Scientist: The target is an HTH MarR-type domain-containing protein, with this sequence: MKTEDRLGLLLWFRLSRFYNKSIRETNQHLKEWNVSAAQFDVLAQVGGHNRLTQQELGNKLFVTKGNITQLLNKMEQLEWIHREQEGTTKYISLTEKGKALYEEIVPPQETFQAEQFQNLNVEERHQLLKLLKKLQ

The starting binder is a nanobody, with this sequence: QLQLVESGGGLVQPGGSLRLSCEASGFISNIYSGGWYRQAPGKQRELVAYISSYGSIYYADSVKGRFTISRDNAKNTVYLQMNSLRPEDTAIYYCAKLAYPELGNPDLYWGKGTPVTVSS

Folding the sequences together gives this model.
Amino acid sequence: MKTEDRLGLLLWFRLSRFYNKSIRETNQHLKEWNVSAAQFDVLAQVGGHNRLTQQELGNKLFVTKGNITQLLNKMEQLEWIHREQEGTTKYISLTEKGKALYEEIVPPQETFQAEQFQNLNVEERHQLLKLLKKLQ
Amino acid sequence: QLQLVESGGGLVQPGGSLRLSCEASGFISNIYSGGWYRQAPGKQRELVAYISSYGSIYYADSVKGRFTISRDNAKNTVYLQMNSLRPEDTAIYYCAKLAYPELGNPDLYWGKGTPVTVSS
């Protein structure tokens, strides 16, 4: 095994351990609102924009989508989102109820997600972001 | 059972002020989170202001700088101070609170509403 391959493997394991730990902690934090990770992802993405097409939303979701149609149907049934047709395009936006949910849930959850990096100073976080962008 | 009772509505001239109150009763957590919605005749109910459990505040663009939401957790009460009122603020104002049932998804619970009329 080449020396550079050993470093790459160590990086792979360290990233995997960090990601797995962070996902467990952030998902546990989310449970206090009785909202699934997939539902949270939709609320955060739609509420962060005025509206999105279903295709745009699908491209932005971070959590395993499974059946996005079923997810959106449920959230519409709960009256959290609204779908509106303009020409051939369907748009998704938050309802007035969905706006209240967004304000209550999304900011504190996103703050908790950001806090997963608090062991790095600001300069280290910028450097890590730069390196991660090279890997994408 | 959670119940929400609004008060403080009425008739006021343009430029005037009103203070709405919403008292919650029933089994409630120790931190009030909720907001005010309004519905004018023929229009959809819209979120006007919201105060979250962690203390952050939202205002609709149409009311920023004129309306102030606040709360008194000891009294389970949320307030909406409405200043510089305009005829377009005329609506029924509803108090709302998120409920987190033991089983199921969170949902909004509504008061009966308090009418506000702004006319010269």

Where do they meet?

Colleague: All the structures and binding effects here come from prediction, with no laboratory measurement behind them. Numbering runs sequentially along each chain, without an antibody scheme. The site is mostly helical, including target residues from H29 to N34 and E96 to P108, plus L78 and W80. The binder's CDR2 loop gathers around target E104, CDR3 covers target W33, W80 and L101, and the framework meets target E96.

Scientist: In the model, does P101N+G104Y tighten or loosen the complex?

Colleague: It loosens the modelled complex, so the start remains the incumbent. In CDR3, P101's backbone hydrogen-bonds to target N34, which G104 grazes. The mutant has no reliable placement, so its contacts are unknown.

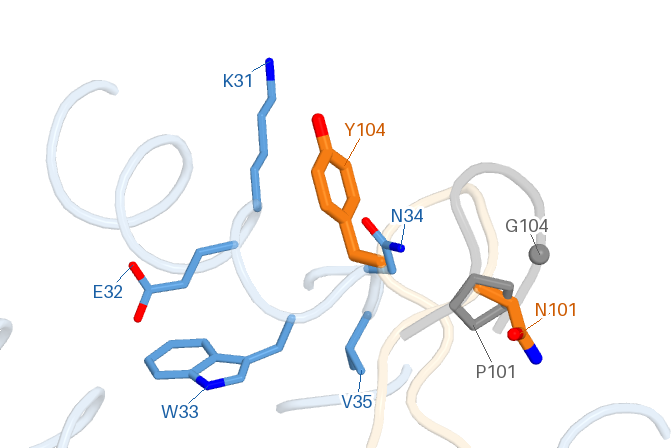
Binder G104Y+P101N is overlaid on the incumbent's pose near target W33 and N34, with old side chains gray, new ones orange and target residues blue. These views use one predicted model apiece and draw its polar contacts as dashes; a bond that most other predictions lack is treated as absent in the text.

Scientist: Is Y100F+D107A a gain or a loss for binding?

Colleague: A predicted loss. Binder Y100 rests against target W33, and D107 forms a salt bridge with target K97. The edits remove a hydroxyl and a charge, but without a dependable pose I cannot say which matters.

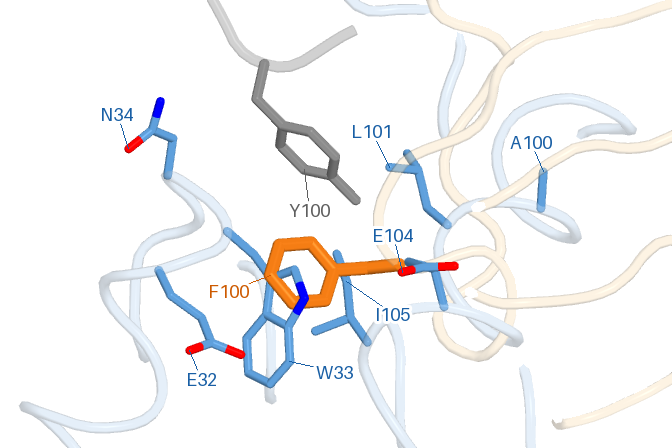
Binder Y100F is overlaid on the incumbent's pose near target W33.

Scientist: Is Y58K+P106V expected to increase affinity?

Colleague: No, a decrease is expected. Y58 in CDR2 lies against target E103, while P106 in CDR3 nestles among target N34, V35, W80 and L101. Both rings disappear, and the mutant's placement is uncertain.

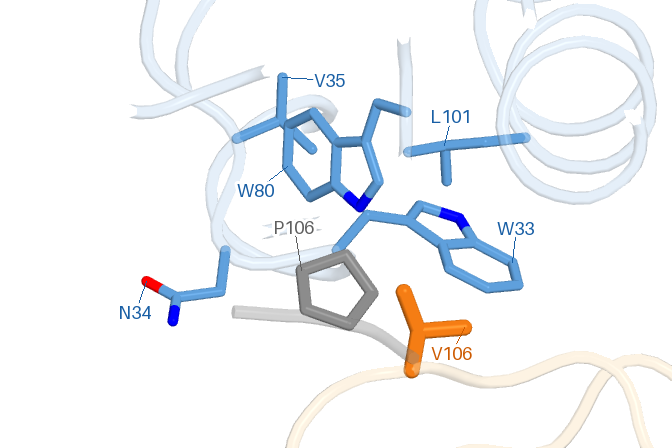
Binder P106V is shown with target V35, W80 and L101.

Scientist: How would you describe the impact of P106A alone?

Colleague: Negative, by the prediction, with no trustworthy pose. I infer that proline's ring fills that largely hydrophobic patch, or braces the loop, better than alanine can.

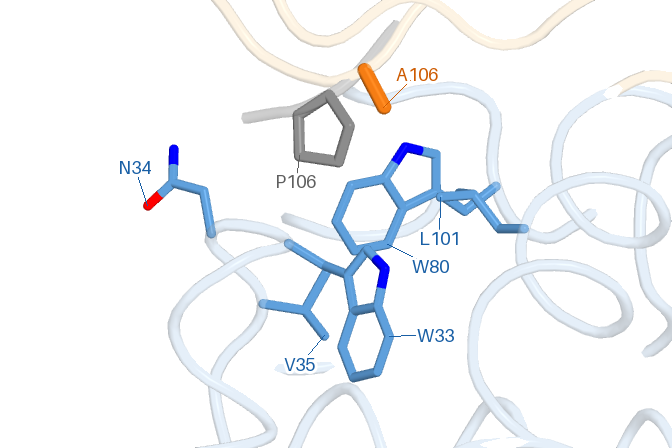
Binder P106A is shown with target V35, W80 and L101.

Scientist: With Y100M+D107T+L108F, does the binder become less sticky?

Colleague: No, it is predicted to be about equally sticky, so the incumbent stays. M100 still touches target W33. T107 loses the bridge to target K97, while F108 keeps leucine's contacts with target K97 and A100 and adds E96. Contacts around target E103 and E104 also reshuffle. The bridge seems dispensable in this combination.

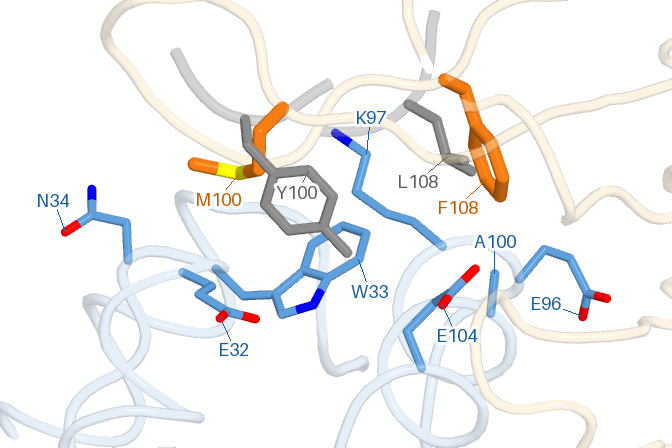
Binder L108F+Y100M is shown with target W33, E96, K97 and A100.

Scientist: Does G104A+N105D+L108Y tighten or loosen the complex?

Colleague: The computed complex loosens. Binder N105 lies against target L78 and W80, where a charge may be unwelcome. But the other two edits add bulk to CDR3, and no clear pose separates their effects.

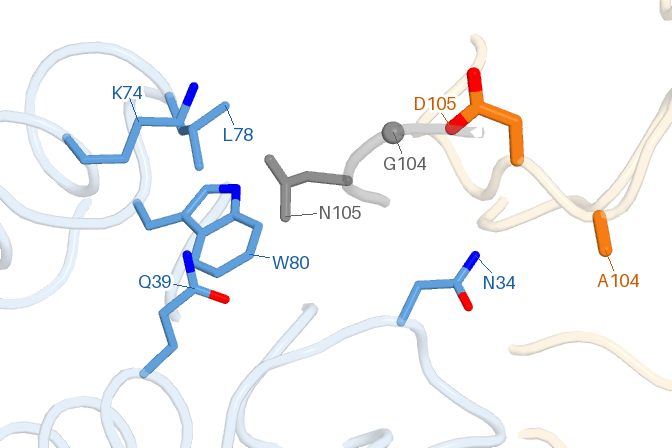
Binder N105D+G104A is overlaid on the incumbent's pose near target N34, L78 and W80.

Scientist: Is G104H+P106S+L108Y a gain or a loss?

Colleague: Seemingly a loss, in the model, and the new contacts are unresolved. A polar serine replacing proline beside target W80 and L101 fits the P106A result, though the larger residues on either side could contribute.

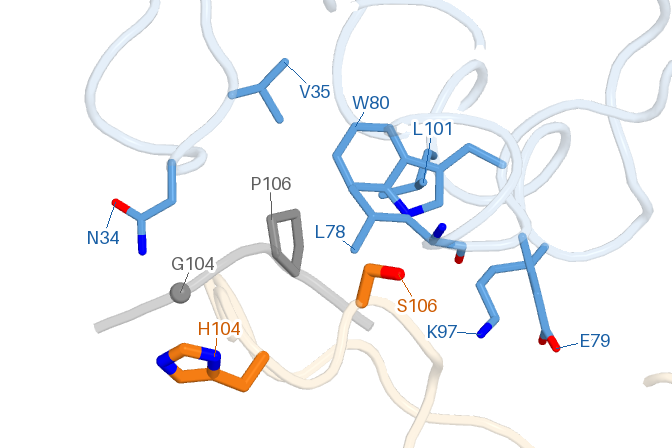
Binder P106S+G104H is overlaid on the incumbent's pose near target N34, W80 and L101.

Scientist: Is S33N+L108D expected to raise affinity?

Colleague: No, it is expected to fall. S33 in CDR1 only brushes target E104, and L108 leans on target K97 and A100. Aspartate could pair with lysine but sacrifices hydrophobic surface, and asparagine needs more room than serine. Lacking a firm pose, either explanation is conjecture.

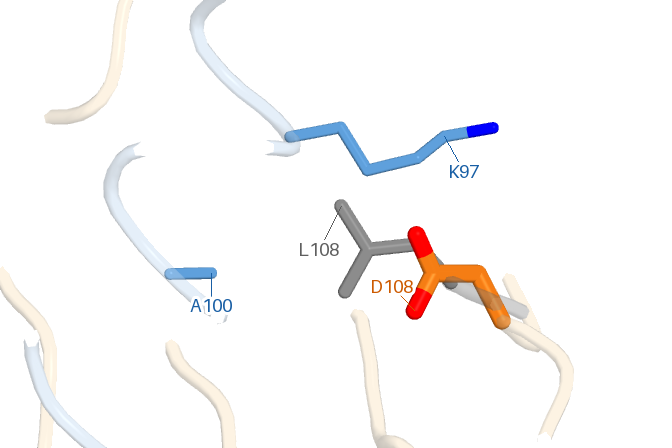
Binder L108D is overlaid on the incumbent's pose near target K97 and A100.

Scientist: What is the impact of Y50E+Y54M+P101G?

Colleague: Most likely negative, according to the model, which finds no convincing placement. In CDR2, Y50 covers target A100, E103 and E104 and hydrogen-bonds to E104. Y54 bonds to target E103's backbone and reaches P107 and P108. Glutamate may be repelled here, methionine lacks the hydroxyl, and glycine may slacken CDR3.

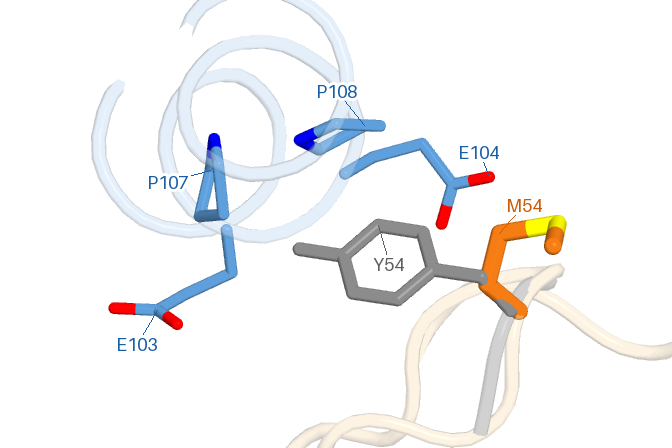
Binder Y54M is overlaid on the incumbent's pose near target E103, P107 and P108.

Scientist: Does S52T make the binder less sticky?

Colleague: Yes, it is predicted to be less sticky. S52 in CDR2 sits against target E104. Threonine keeps the hydroxyl and adds a methyl, so I suspect crowding, although there is no reliable pose to confirm it.

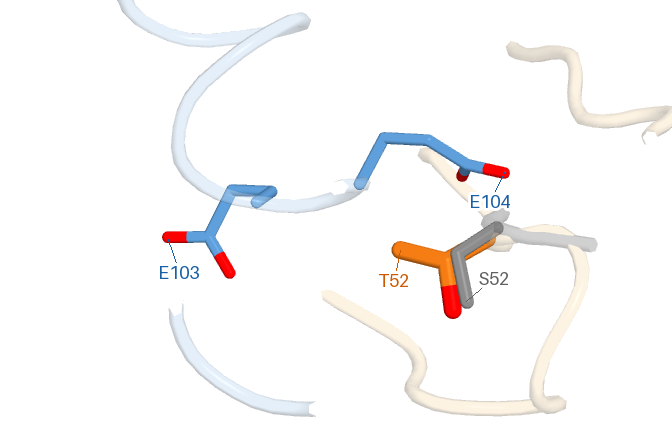
Binder S52T is shown with target E103 and E104.

Scientist: Does S33I+Y50L tighten or loosen the complex?

Colleague: It loosens in the model, leaving the placement uncertain. Both positions face target E104. Leucine cannot supply tyrosine's hydrogen bond, and isoleucine may press a greasy branch against the carboxylate.

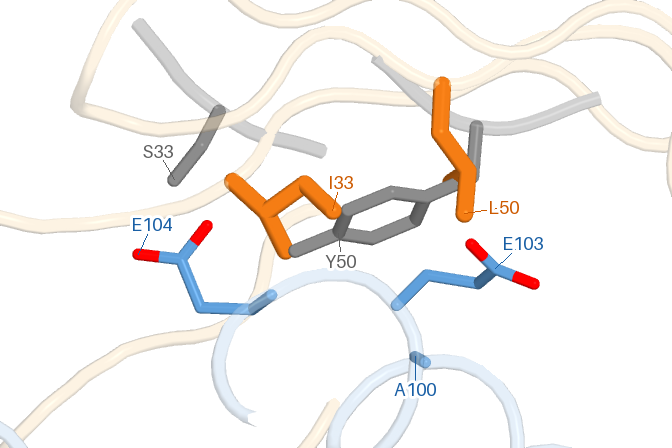
Binder Y50L+S33I is shown with target A100, E103 and E104.

Scientist: Is Y50D+Y54R+L108F a gain or a loss?

Colleague: A computed loss, with no settled pose. Since L108F is tolerated in an earlier combination, suspicion falls on replacing the tyrosines. Arginine might suit target E103 and E104, but aspartate would probably repel them.

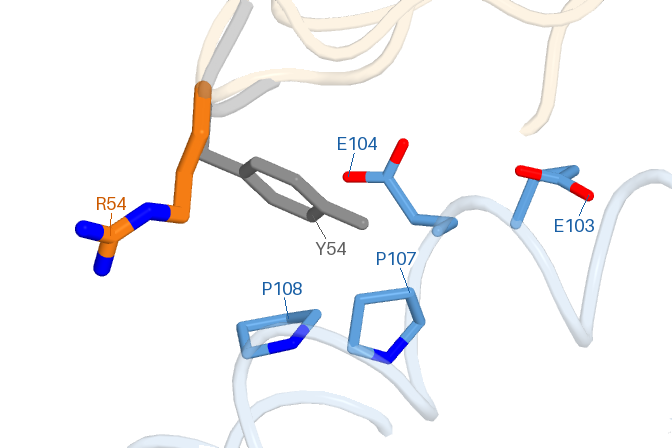
Binder Y54R is overlaid on the incumbent's pose near target E103, E104 and P108.

Scientist: Is S33G expected to increase affinity?

Colleague: Yes, an increase is expected, and this mutant becomes the incumbent. Where serine hardly meets target E104, glycine's backbone hydrogen-bonds to it. Binder Y32 gains contact with E104 and a bond to target E32's backbone, while P101 loses its bond to target N34. Removing the side chain plausibly lets CDR1 approach more closely.

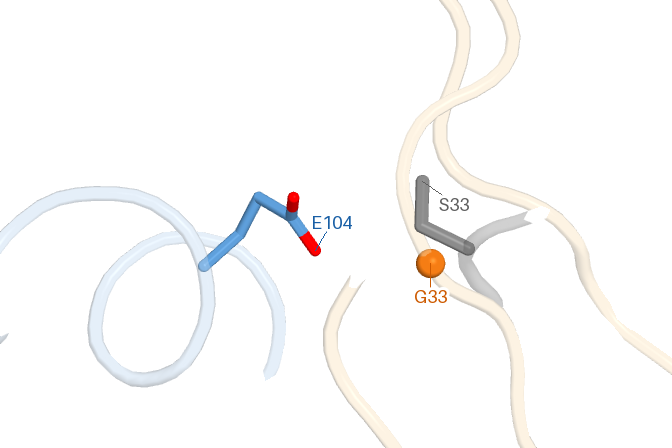
Binder S33G is shown with target E104.

Scientist: On that background, how would you describe Y50D+N105E?

Colleague: Strongly negative for predicted binding, so neither edit is kept. Aspartate replaces the ring bonded to target E104 with a like charge, and glutamate adds another acid in CDR3. Repulsion is plausible, but no credible pose shows it.

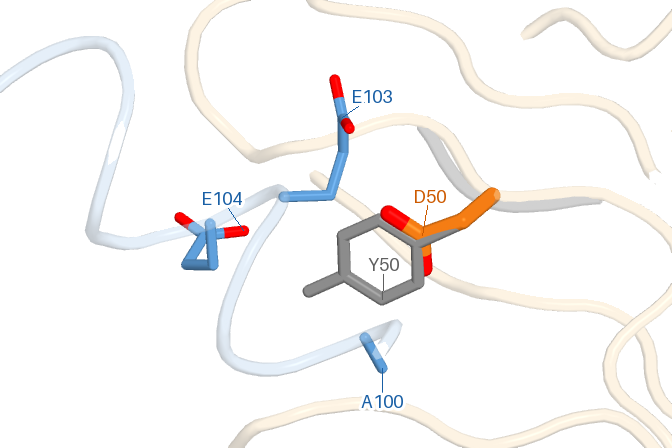
Binder Y50D is overlaid on the incumbent's pose near target A100, E103 and E104.

Scientist: With Y32K+P101N, does the binder become less sticky?

Colleague: No, it is predicted to be far stickier, and both edits join S33G in the incumbent. K32 still touches target E104 but gives up tyrosine's contacts with E32 and W33. Binder position 101 has no lasting contact before or after. Framework R45 gains a salt bridge to target E96, as binder E46's contact and L47's bond there disappear. Binder Y54 trades its bond to target E103 for contact with W33. Positive charge may suit this acidic site, but the contacts don't clearly explain so large a gain, and neither edit is isolated.

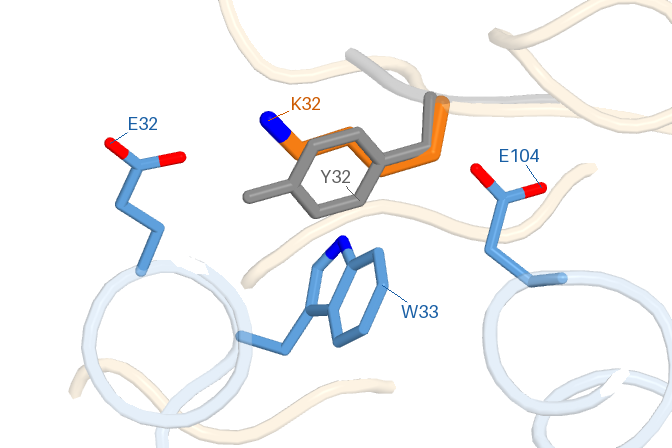
Binder Y32K is shown with target E32, W33 and E104.

Scientist: Does I28T+N30G+Y100I tighten or loosen the complex?

Colleague: It tightens the modelled complex and becomes the incumbent. CDR1 positions 28 and 30 make no persistent contact in either form. I100 stays against target W33 but lacks tyrosine's bond to its backbone, and binder G104 loses a bond to target N34. Meanwhile, binder K32 leaves target E104 for a salt bridge with E32, and Y54 gains a hydrogen bond to target H29. CDR1 may be reshaping, though no single edit can take the credit.

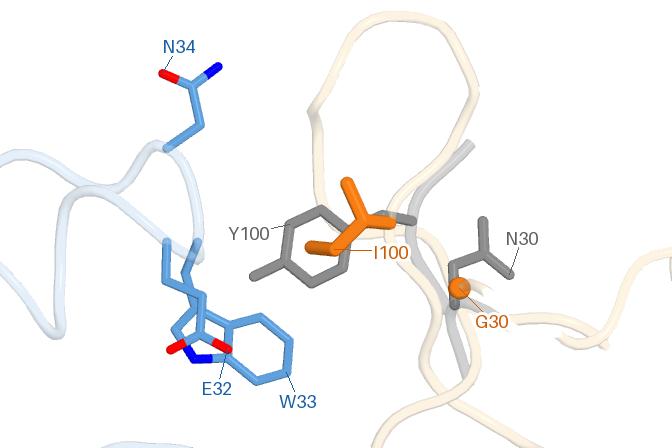
Binder Y100I+N30G is shown with target E32, W33 and N34.

Scientist: Which design ranks best overall?

Colleague: The one carrying I28T+N30G+Y32K+S33G+Y100I+P101N, predicted to bind far better than the start. Its sequence is: QLQLVESGGGLVQPGGSLRLSCEASGFTSGIKGGGWYRQAPGKQRELVAYISSYGSIYYADSVKGRFTISRDNAKNTVYLQMNSLRPEDTAIYYCAKLAINELGNPDLYWGKGTPVTVSS

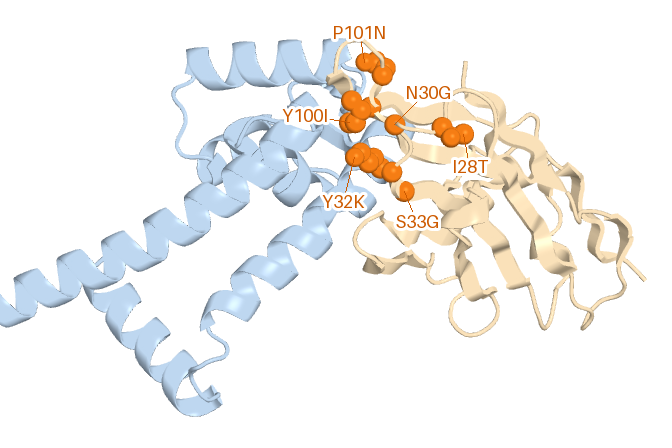
The final complex shows the target in pale blue and the binder in pale orange, with side chains that differ from the start as orange spheres.

Scientist: So what does this target want from a binder?

Colleague: The predictions favor hydrogen bonds around target E104, supplied by binder Y50, S53 and the backbone of G33, with a small serine at 52. They favor keeping Y54 against target H29, W33 and P108, and P106 against target W33, W80 and L101. Target W33 also takes a hydrophobic partner at binder position 100, which need not be aromatic, and binder L108 offers nonpolar surface to target K97 and A100. The best design pairs binder K32, R45 and D107 with target E32, E96 and K97, respectively, though that last bridge seems negotiable.

The clearest things to avoid are threonine at binder position 52 and losing the proline at 106. From combined edits only, the predictions also disfavor enlarging binder residue 33, replacing Y50, especially with an acid, and putting acids at binder positions 105 or 108.